A surface that mixes charged and nonpolar side chains poses a double problem. A binder has to cover the nonpolar groups, yet any charge it buries along the way loses water and needs a polar partner in return. The site considered here, on the killer suppression protein from Candidatus Falkowbacteria, is such a surface: largely helical, with arginines and acidic residues set among leucines and isoleucines.

Target sequence: MEIHYTKKALKKMCPDWQCIRSFGDLIGRITLRRIIELKAAACLEDLKNAPGRHEELKGDRRLQLSCRLDASRRLIYTPFGNPSDYIENNGLVWKKVNAVEIIEAVNYHQE

The binder is a nanobody (VHH), which starts as: QVQLQESGGGLVQAGGSLRLSCAASGSIFSIDFLGWYRQAPGKQRELVAVIYRGETFYADSVKGRFTISRDNAKNTVYLQMDSLRPEDTAVYYCNADGEGPVIRSYWGQGTQVTVSS

Modelled complex:
Amino acid sequence: MEIHYTKKALKKMCPDWQCIRSFGDLIGRITLRRIIELKAAACLEDLKNAPGRHEELKGDRRLQLSCRLDASRRLIYTPFGNPSDYIENNGLVWKKVNAVEIIEAVNYHQE
Amino acid sequence: QVQLQESGGGLVQAGGSLRLSCAASGSIFSIDFLGWYRQAPGKQRELVAVIYRGETFYADSVKGRFTISRDNAKNTVYLQMDSLRPEDTAVYYCNADGEGPVIRSYWGQGTQVTVSS
């Protein structure tokens, strides 16, 4: 599917090696792998069985999604395009998401 | 256990070409993220090219000159290096990452590439 980047994410995660420089060798390679997996999917539904345990976020990140980079780190992304194309009955329809925007990588364990 | 064996290095004049090979053997049922790294004397190891699920990515310094490819039937990854420059002189390493909750990385012993002016 199409991959877009927020301005902040573009600076850190350009597919041409910026992930490696931003996150180091190991986490950078995993991040690049996740981006490639997103590119290879026809729609978000294809990711339900993909590596990285893609899931919808709740609360302040409602309608955003995450996938795992390691035990504590996540890649955050959102559907890209007109919301009327992929939101039905106030819920995200995964089959209808064919473009995403990468927002950031976050660390849930700050130790 | 996964083992990686590089070959195809050598001495070549600037503007020349070399093709590196990396053969994988052992228990590699889910090894599909493959790359080439290089390390010049006195420098840190740097990522050169990656192939994963048919997608390829290159360092800016080699883009347009190097091509990574894979033969799944032979469990072999290649690096075709064209328009070689003296600054491409380095030991080239093959790398493979496994899948799982803990990423295991496998490395070859390296092959020397020397580009003379």

Both the structures and the verdicts below come from computed predictions of the interface, not from measurements. Residues are numbered sequentially along each chain, without an antibody numbering scheme. Each mutant is made from the best design so far and compared with it.

## Mutant 1: I103→V

The replacement I103→V, in the binder's CDR3, leaves predicted binding about the same. Valine is one carbon smaller than isoleucine but still rests against target L26 and I30, so that carbon seems dispensable. Elsewhere, binder P101 gains a backbone hydrogen bond with target A71, binder E99 approaches the like charge of target E37, and binder F57 leaves target W17. Isoleucine stays.

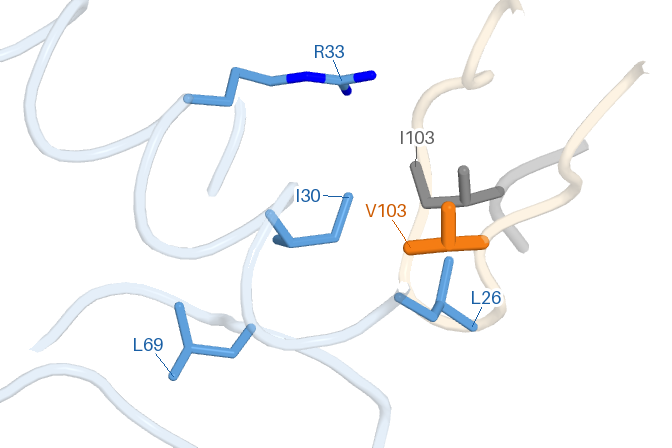
I103→V beside target L26, I30 and R33, with the old side chain in gray, the new one in orange and target residues in blue. Throughout, dashed lines are the polar contacts of just the one model drawn; a bond that most other predictions lack is treated as absent in the text.

## Mutant 2: Y58→M

In CDR2, Y58→M makes no appreciable difference in silico and is not kept. The tyrosine residue forms a backbone hydrogen bond to target W17, whereas methionine only grazes that tryptophan. Neither the bond nor the tyrosine ring appears to contribute much.

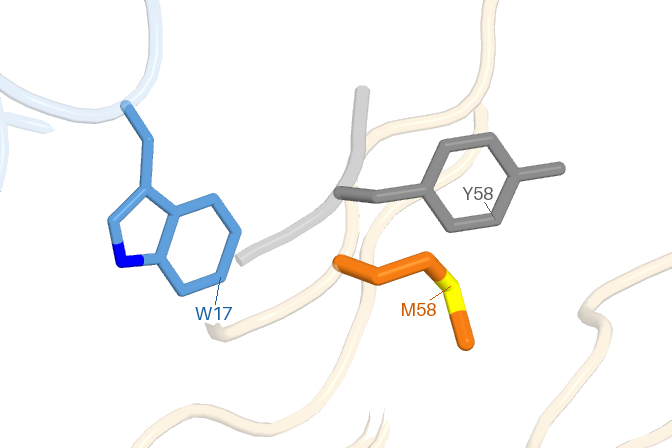
Y58→M next to target W17.

## Mutant 3: F57→M

The neighbouring CDR2 replacement, F57→M, is predicted to be neutral. Phenylalanine lies against target P15, W17, L32 and I36, and methionine covers much the same patch, exchanging P15 for D16. A flexible nonpolar chain can apparently stand in for the ring here, but it offers no advantage and is not adopted.

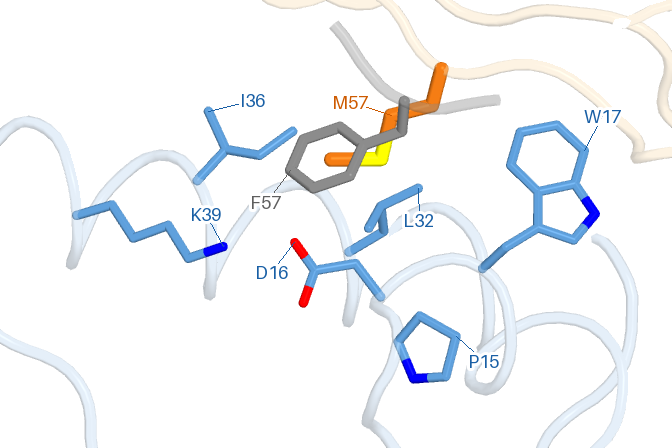
F57→M among target P15, D16, W17, L32 and I36.

## Mutant 4: Y58→R

With Y58→R, computed binding again holds level. Like methionine, arginine gives up the backbone hydrogen bond and makes only glancing contact with target W17. Aromatic, nonpolar and charged side chains fare alike, which suggests that the target asks little of this position. Tyrosine is retained.

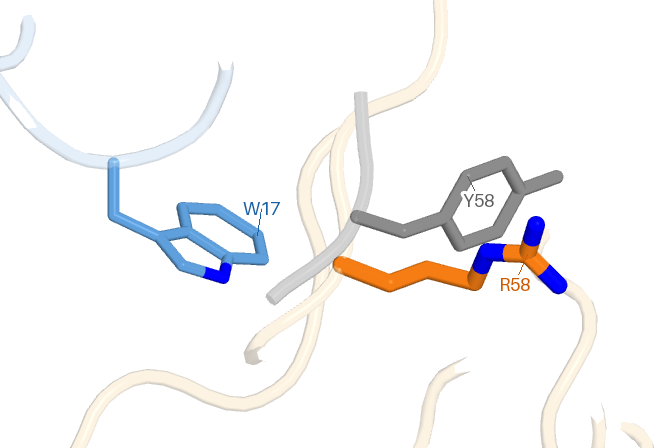
Y58→R next to target W17.

## Mutant 5: F33→D

In CDR1, F33→D is predicted to weaken binding and is dropped. Binder F33 lies against target R29 and R33. An acid might seem a natural partner for arginines, but their flat guanidinium groups and long hydrocarbon stems also suit an aromatic ring, and aspartate may be too small to replace that surface. The mutant cannot be placed reliably on the target, so its own contacts are unknown.

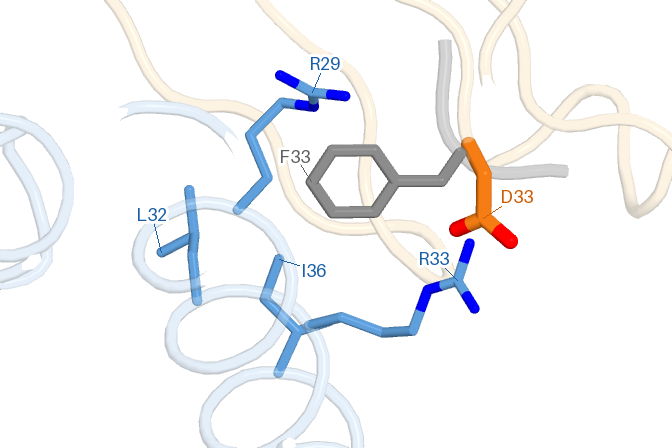
F33→D laid onto the earlier design's pose, with target R29, L32, R33 and I36.

## Mutant 6: F33→I

F33→I also underperforms in silico, so phenylalanine stays. No dependable bound arrangement emerges to show what becomes of the contacts with target R29 and R33. Isoleucine is nonpolar but branched where phenylalanine is flat, so hydrophobicity alone is probably not enough.

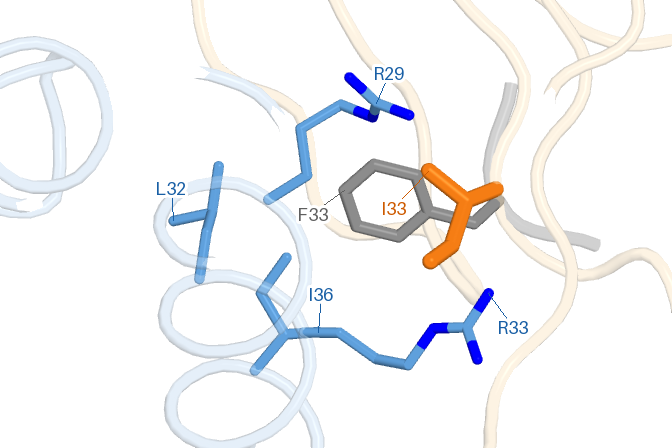
F33→I superimposed on the earlier pose, near target R29, L32, R33 and I36.

## Mutant 7: E99→Y

The CDR3 replacement E99→Y is expected to hurt and is not carried forward. The glutamate only brushes target R33 and P51, and the mutant's position on the target is uncertain, so the contacts do not explain the loss. One possibility is that a negative charge is useful near this arginine-rich helix even without close contact.

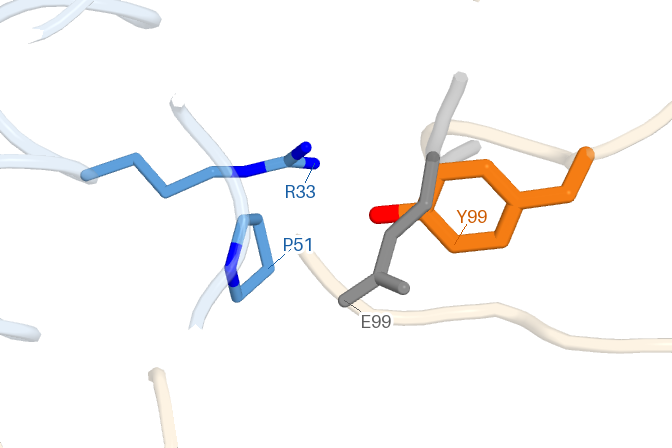
E99→Y laid onto the earlier pose, with target R33 and P51.

## Mutant 8: F33→R

Predicted binding weakens with F33→R, and the starting design remains the best so far. The modelled complex is too uncertain to read for contacts. Arginine has a flat end that can stack, but it would bring positive charge to where the neutral ring meets target R29 and R33, making repulsion a plausible cost.

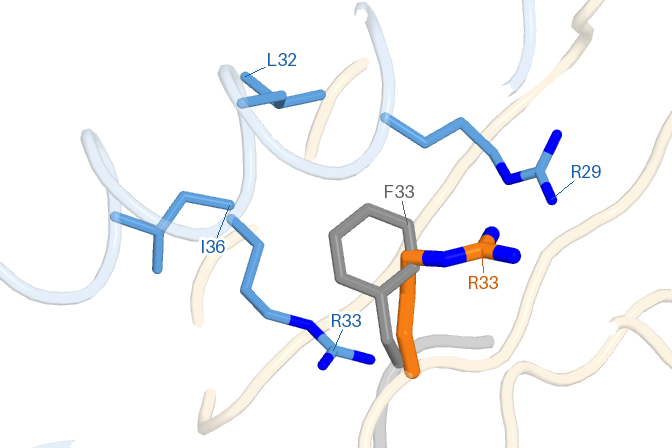
F33→R overlaid on the earlier pose, beside target R29, L32, R33 and I36.

## Mutant 9: R53→L

In CDR2, R53→L is predicted to strengthen binding, and this mutant becomes the best design so far. The arginine hardly reaches target E37, despite their opposite charges. Leucine settles against both I36 and E37 of the target, while binder framework residue Y37 loses its hydrogen bond to target D25. A compact nonpolar side chain that fits seems to be worth more here than a charge that forms no salt bridge.

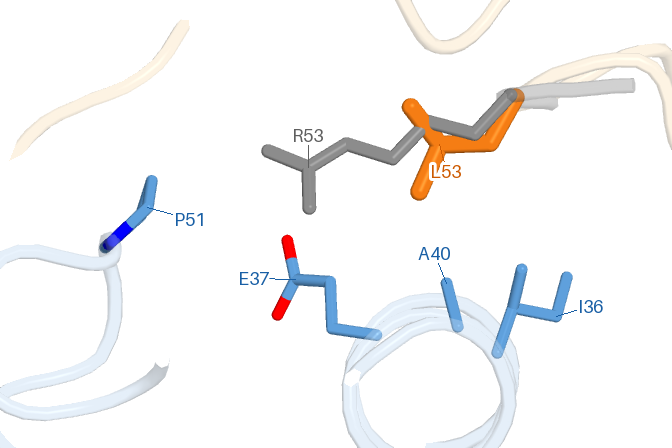
R53→L with target I36, E37, A40 and P51.

## Mutant 10: Y52→F

Y52→F, next door in CDR2, underperforms the new L53 design by a wide margin in silico. Tyrosine lies across target R33, I36 and E37 and forms a hydrogen bond to E37. Phenylalanine lacks only the hydroxyl, yet the mutant has no trustworthy placement. The likely lesson is that covering this glutamate requires offering it a hydrogen bond. Tyrosine stays.

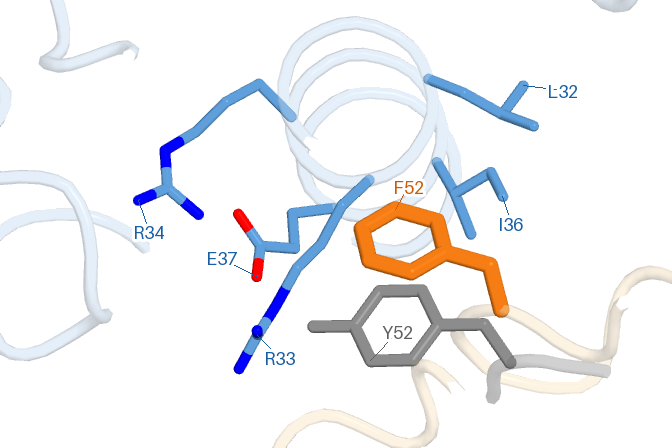
Y52→F laid onto the earlier pose, with target R33, I36 and E37.

## Mutant 11: D97→F

In CDR3, D97→F is expected to hurt badly and is discarded. Aspartate forms a salt bridge with target R29, which phenylalanine cannot do, and how the mutant would sit is unresolved. Target R29 accepts a ring from binder position 33, but from position 97 it appears to need an opposite charge.

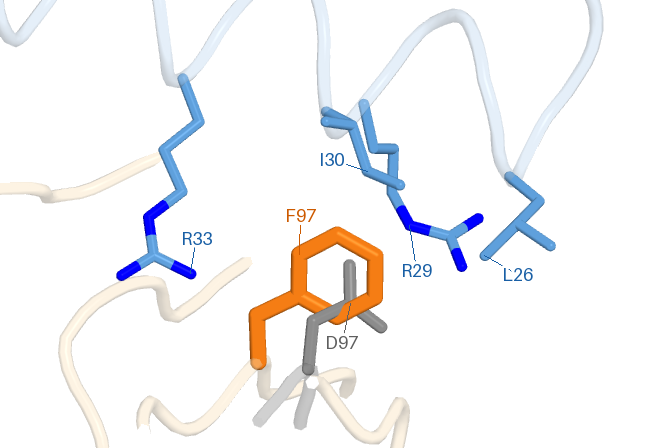
D97→F near target L26, R29, I30 and R33.

## Mutant 12: F33→Q

F33→Q is predicted to weaken binding greatly and is not kept. Glutamine could in principle accept hydrogen bonds from target R29 and R33, but no convincing complex is found. A flexible polar chain is probably a poor substitute for the broad, rigid face that phenylalanine presents to these arginines.

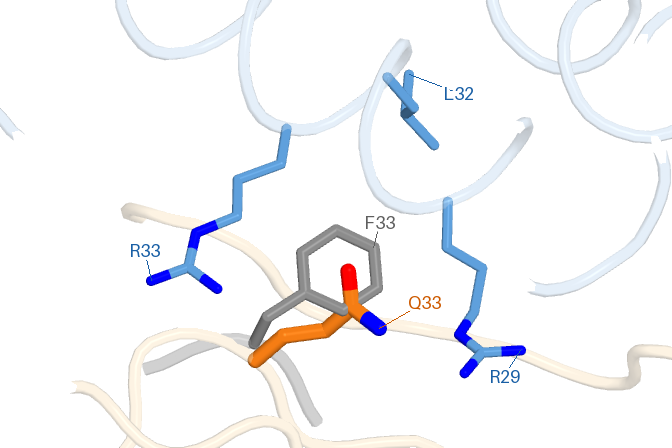
F33→Q superimposed on the earlier pose, with target R29, L32 and R33.

## Mutant 13: Y52→W

A large predicted loss of binding follows Y52→W, so tyrosine is again retained. The mutant's contacts cannot be assigned with confidence. Tryptophan is aromatic and can donate a hydrogen bond, but it is bulkier and holds its donor elsewhere. Together with Y52→F, this suggests that the fit against target R33, I36 and E37 depends on both ring size and hydroxyl position.

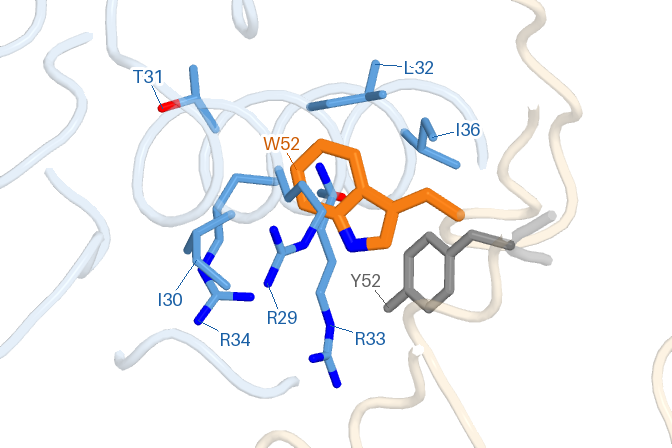
Y52→W overlaid on the earlier pose, with target residues including L32, R33, R34 and I36.

## Mutant 14: F57→P

F57→P outperforms the best design so far in silico and is carried forward with L53. Phenylalanine touches target W17, L32 and I36, and the smaller proline keeps W17 and I36. Other contacts shift too: binder R45 gains a salt bridge with target D25, binder E99 comes against target R33, and binder L53 trades target I36 for A40. Since proline adds no contact of its own, the benefit may come from its small size or restricted backbone letting the nanobody sit differently.

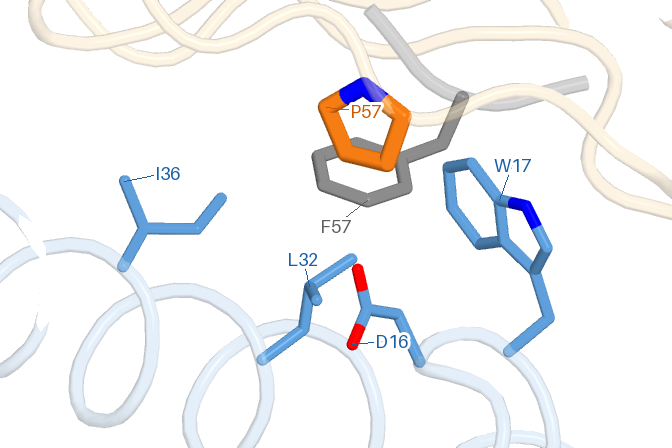
F57→P among target D16, W17, L32 and I36.

## Mutant 15: F33→H

F33→H is expected to hurt severely and is set aside. The prediction gives no reliable picture of histidine against target R29 and R33, where phenylalanine sits. Histidine is flat and aromatic but smaller and more polar, so having a ring is apparently insufficient as well.

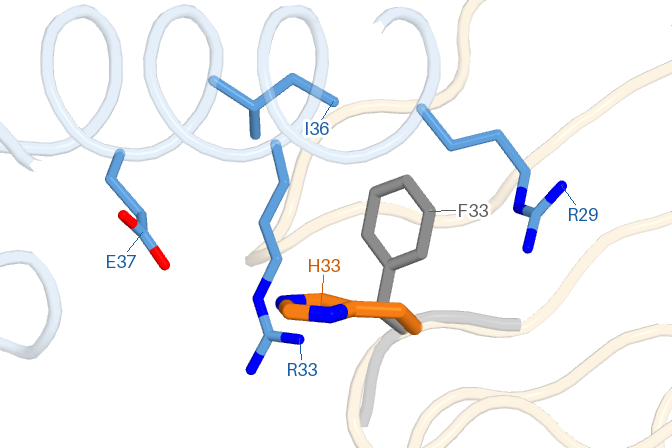
F33→H laid onto the earlier pose, beside target R29, R33, I36 and E37.

## Mutant 16: V50→F

The CDR2 replacement V50→F underperforms in silico, and valine stays. Valine only skims target L32 and I36, while phenylalanine presses against both, and binder A59 gains contact with target W17. However, binder L53 moves from target A40 back to I36, binder P57 loses target I36, and binder E99 loses target R33. The added bulk seems to undo part of the arrangement that came with proline, a reminder to judge a filled gap by its effect on the whole interface.

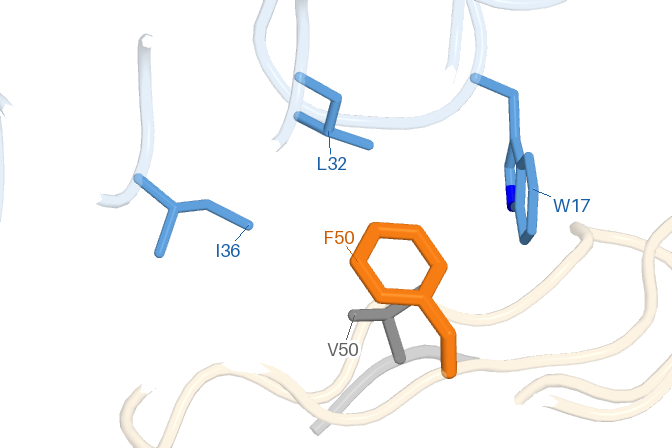
V50→F with target W17, L32 and I36.

## Mutant 17: I103→Y

In CDR3, I103→Y is expected to help, and it joins L53 and P57 in the best design so far. At this stage isoleucine rests only on target I30, whereas tyrosine spans L26, I30 and R33. Binder D32 gains a salt bridge with target R33, and binder F33 reaches target L32. In exchange, target R33 loses its hydrogen bond to the backbone of binder G98 and its packing with binder E99. Valine made no difference here earlier, so the gain plausibly reflects the longer reach of the ring and the adjustments around it.

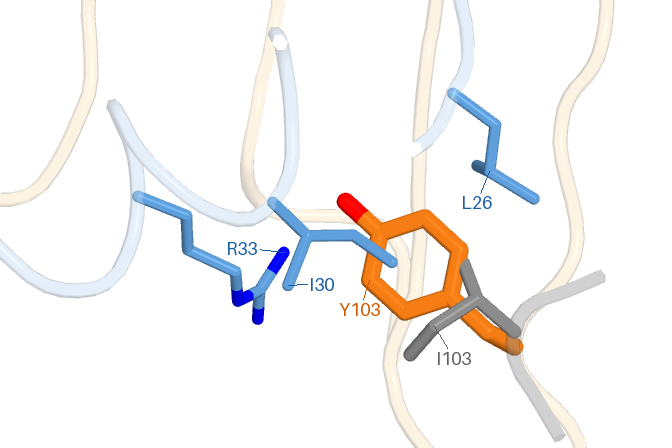
I103→Y against target L26, I30 and R33.

## Mutant 18: F33→Q

Made in the design carrying P57 and Y103, F33→Q is once more predicted to weaken binding sharply, and it is rejected. Phenylalanine now contacts target R29, L32 and R33, and with glutamine no credible binding position emerges. The gains elsewhere do not appear to make this ring dispensable.

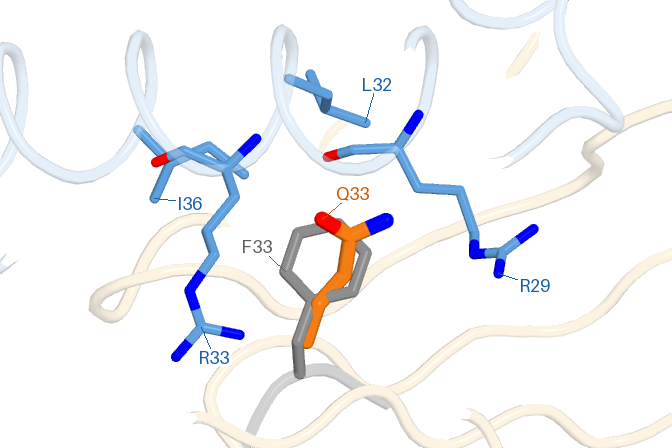
F33→Q overlaid on the earlier pose, with target R29, L32, R33 and I36.

## What the target wants

The best design overall carries R53→L, F57→P and I103→Y. It far outperforms the starting design in silico, although its interface is predicted with only moderate confidence.

Final sequence: QVQLQESGGGLVQAGGSLRLSCAASGSIFSIDFLGWYRQAPGKQRELVAVIYLGETPYADSVKGRFTISRDNAKNTVYLQMDSLRPEDTAVYYCNADGEGPVYRSYWGQGTQVTVSS

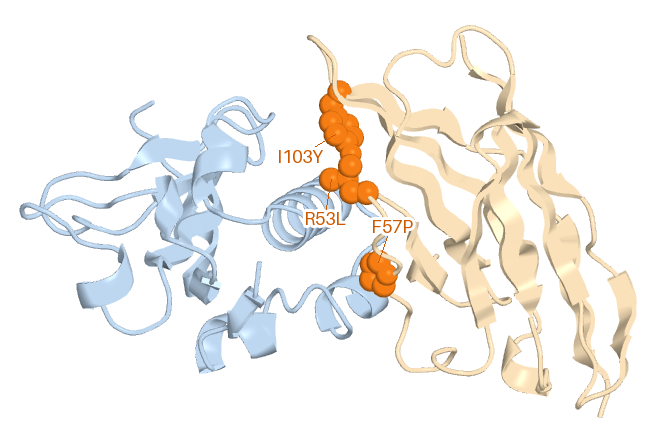
The whole final complex, with the target in pale blue, the binder in pale orange and the side chains that differ from the start as orange spheres.

The predictions favor a binder that lays aromatic rings along the target helix bearing R29, R33 and E37 while supplying partners for its charges. Binder positions 33, 52 and 97 appear to carry the interface. Position 33 needs the flat, nonpolar ring of phenylalanine against the target arginines, position 52 a tyrosine that can hydrogen-bond to target E37, and position 97 an acid facing target R29. In the final model, further binder acids pair with target bases: D32 with R33, E99 with R33 and R34, and E55 with K39. Of these acids only E99 is probed, and it is preferred to tyrosine.

Around that core, the predictions favor leucine at binder position 53 against target E37 and A40, proline at 57 against target I36, and tyrosine at 103 across target L26, I30 and R33. Binder position 58 tolerates varied chemistry. The changes they disfavor are charged, polar or branched substitutes for binder F33, removing or relocating the hydrogen-bond donor of Y52, exchanging the acids at 97 and 99 for rings, and putting a bulky ring at position 50.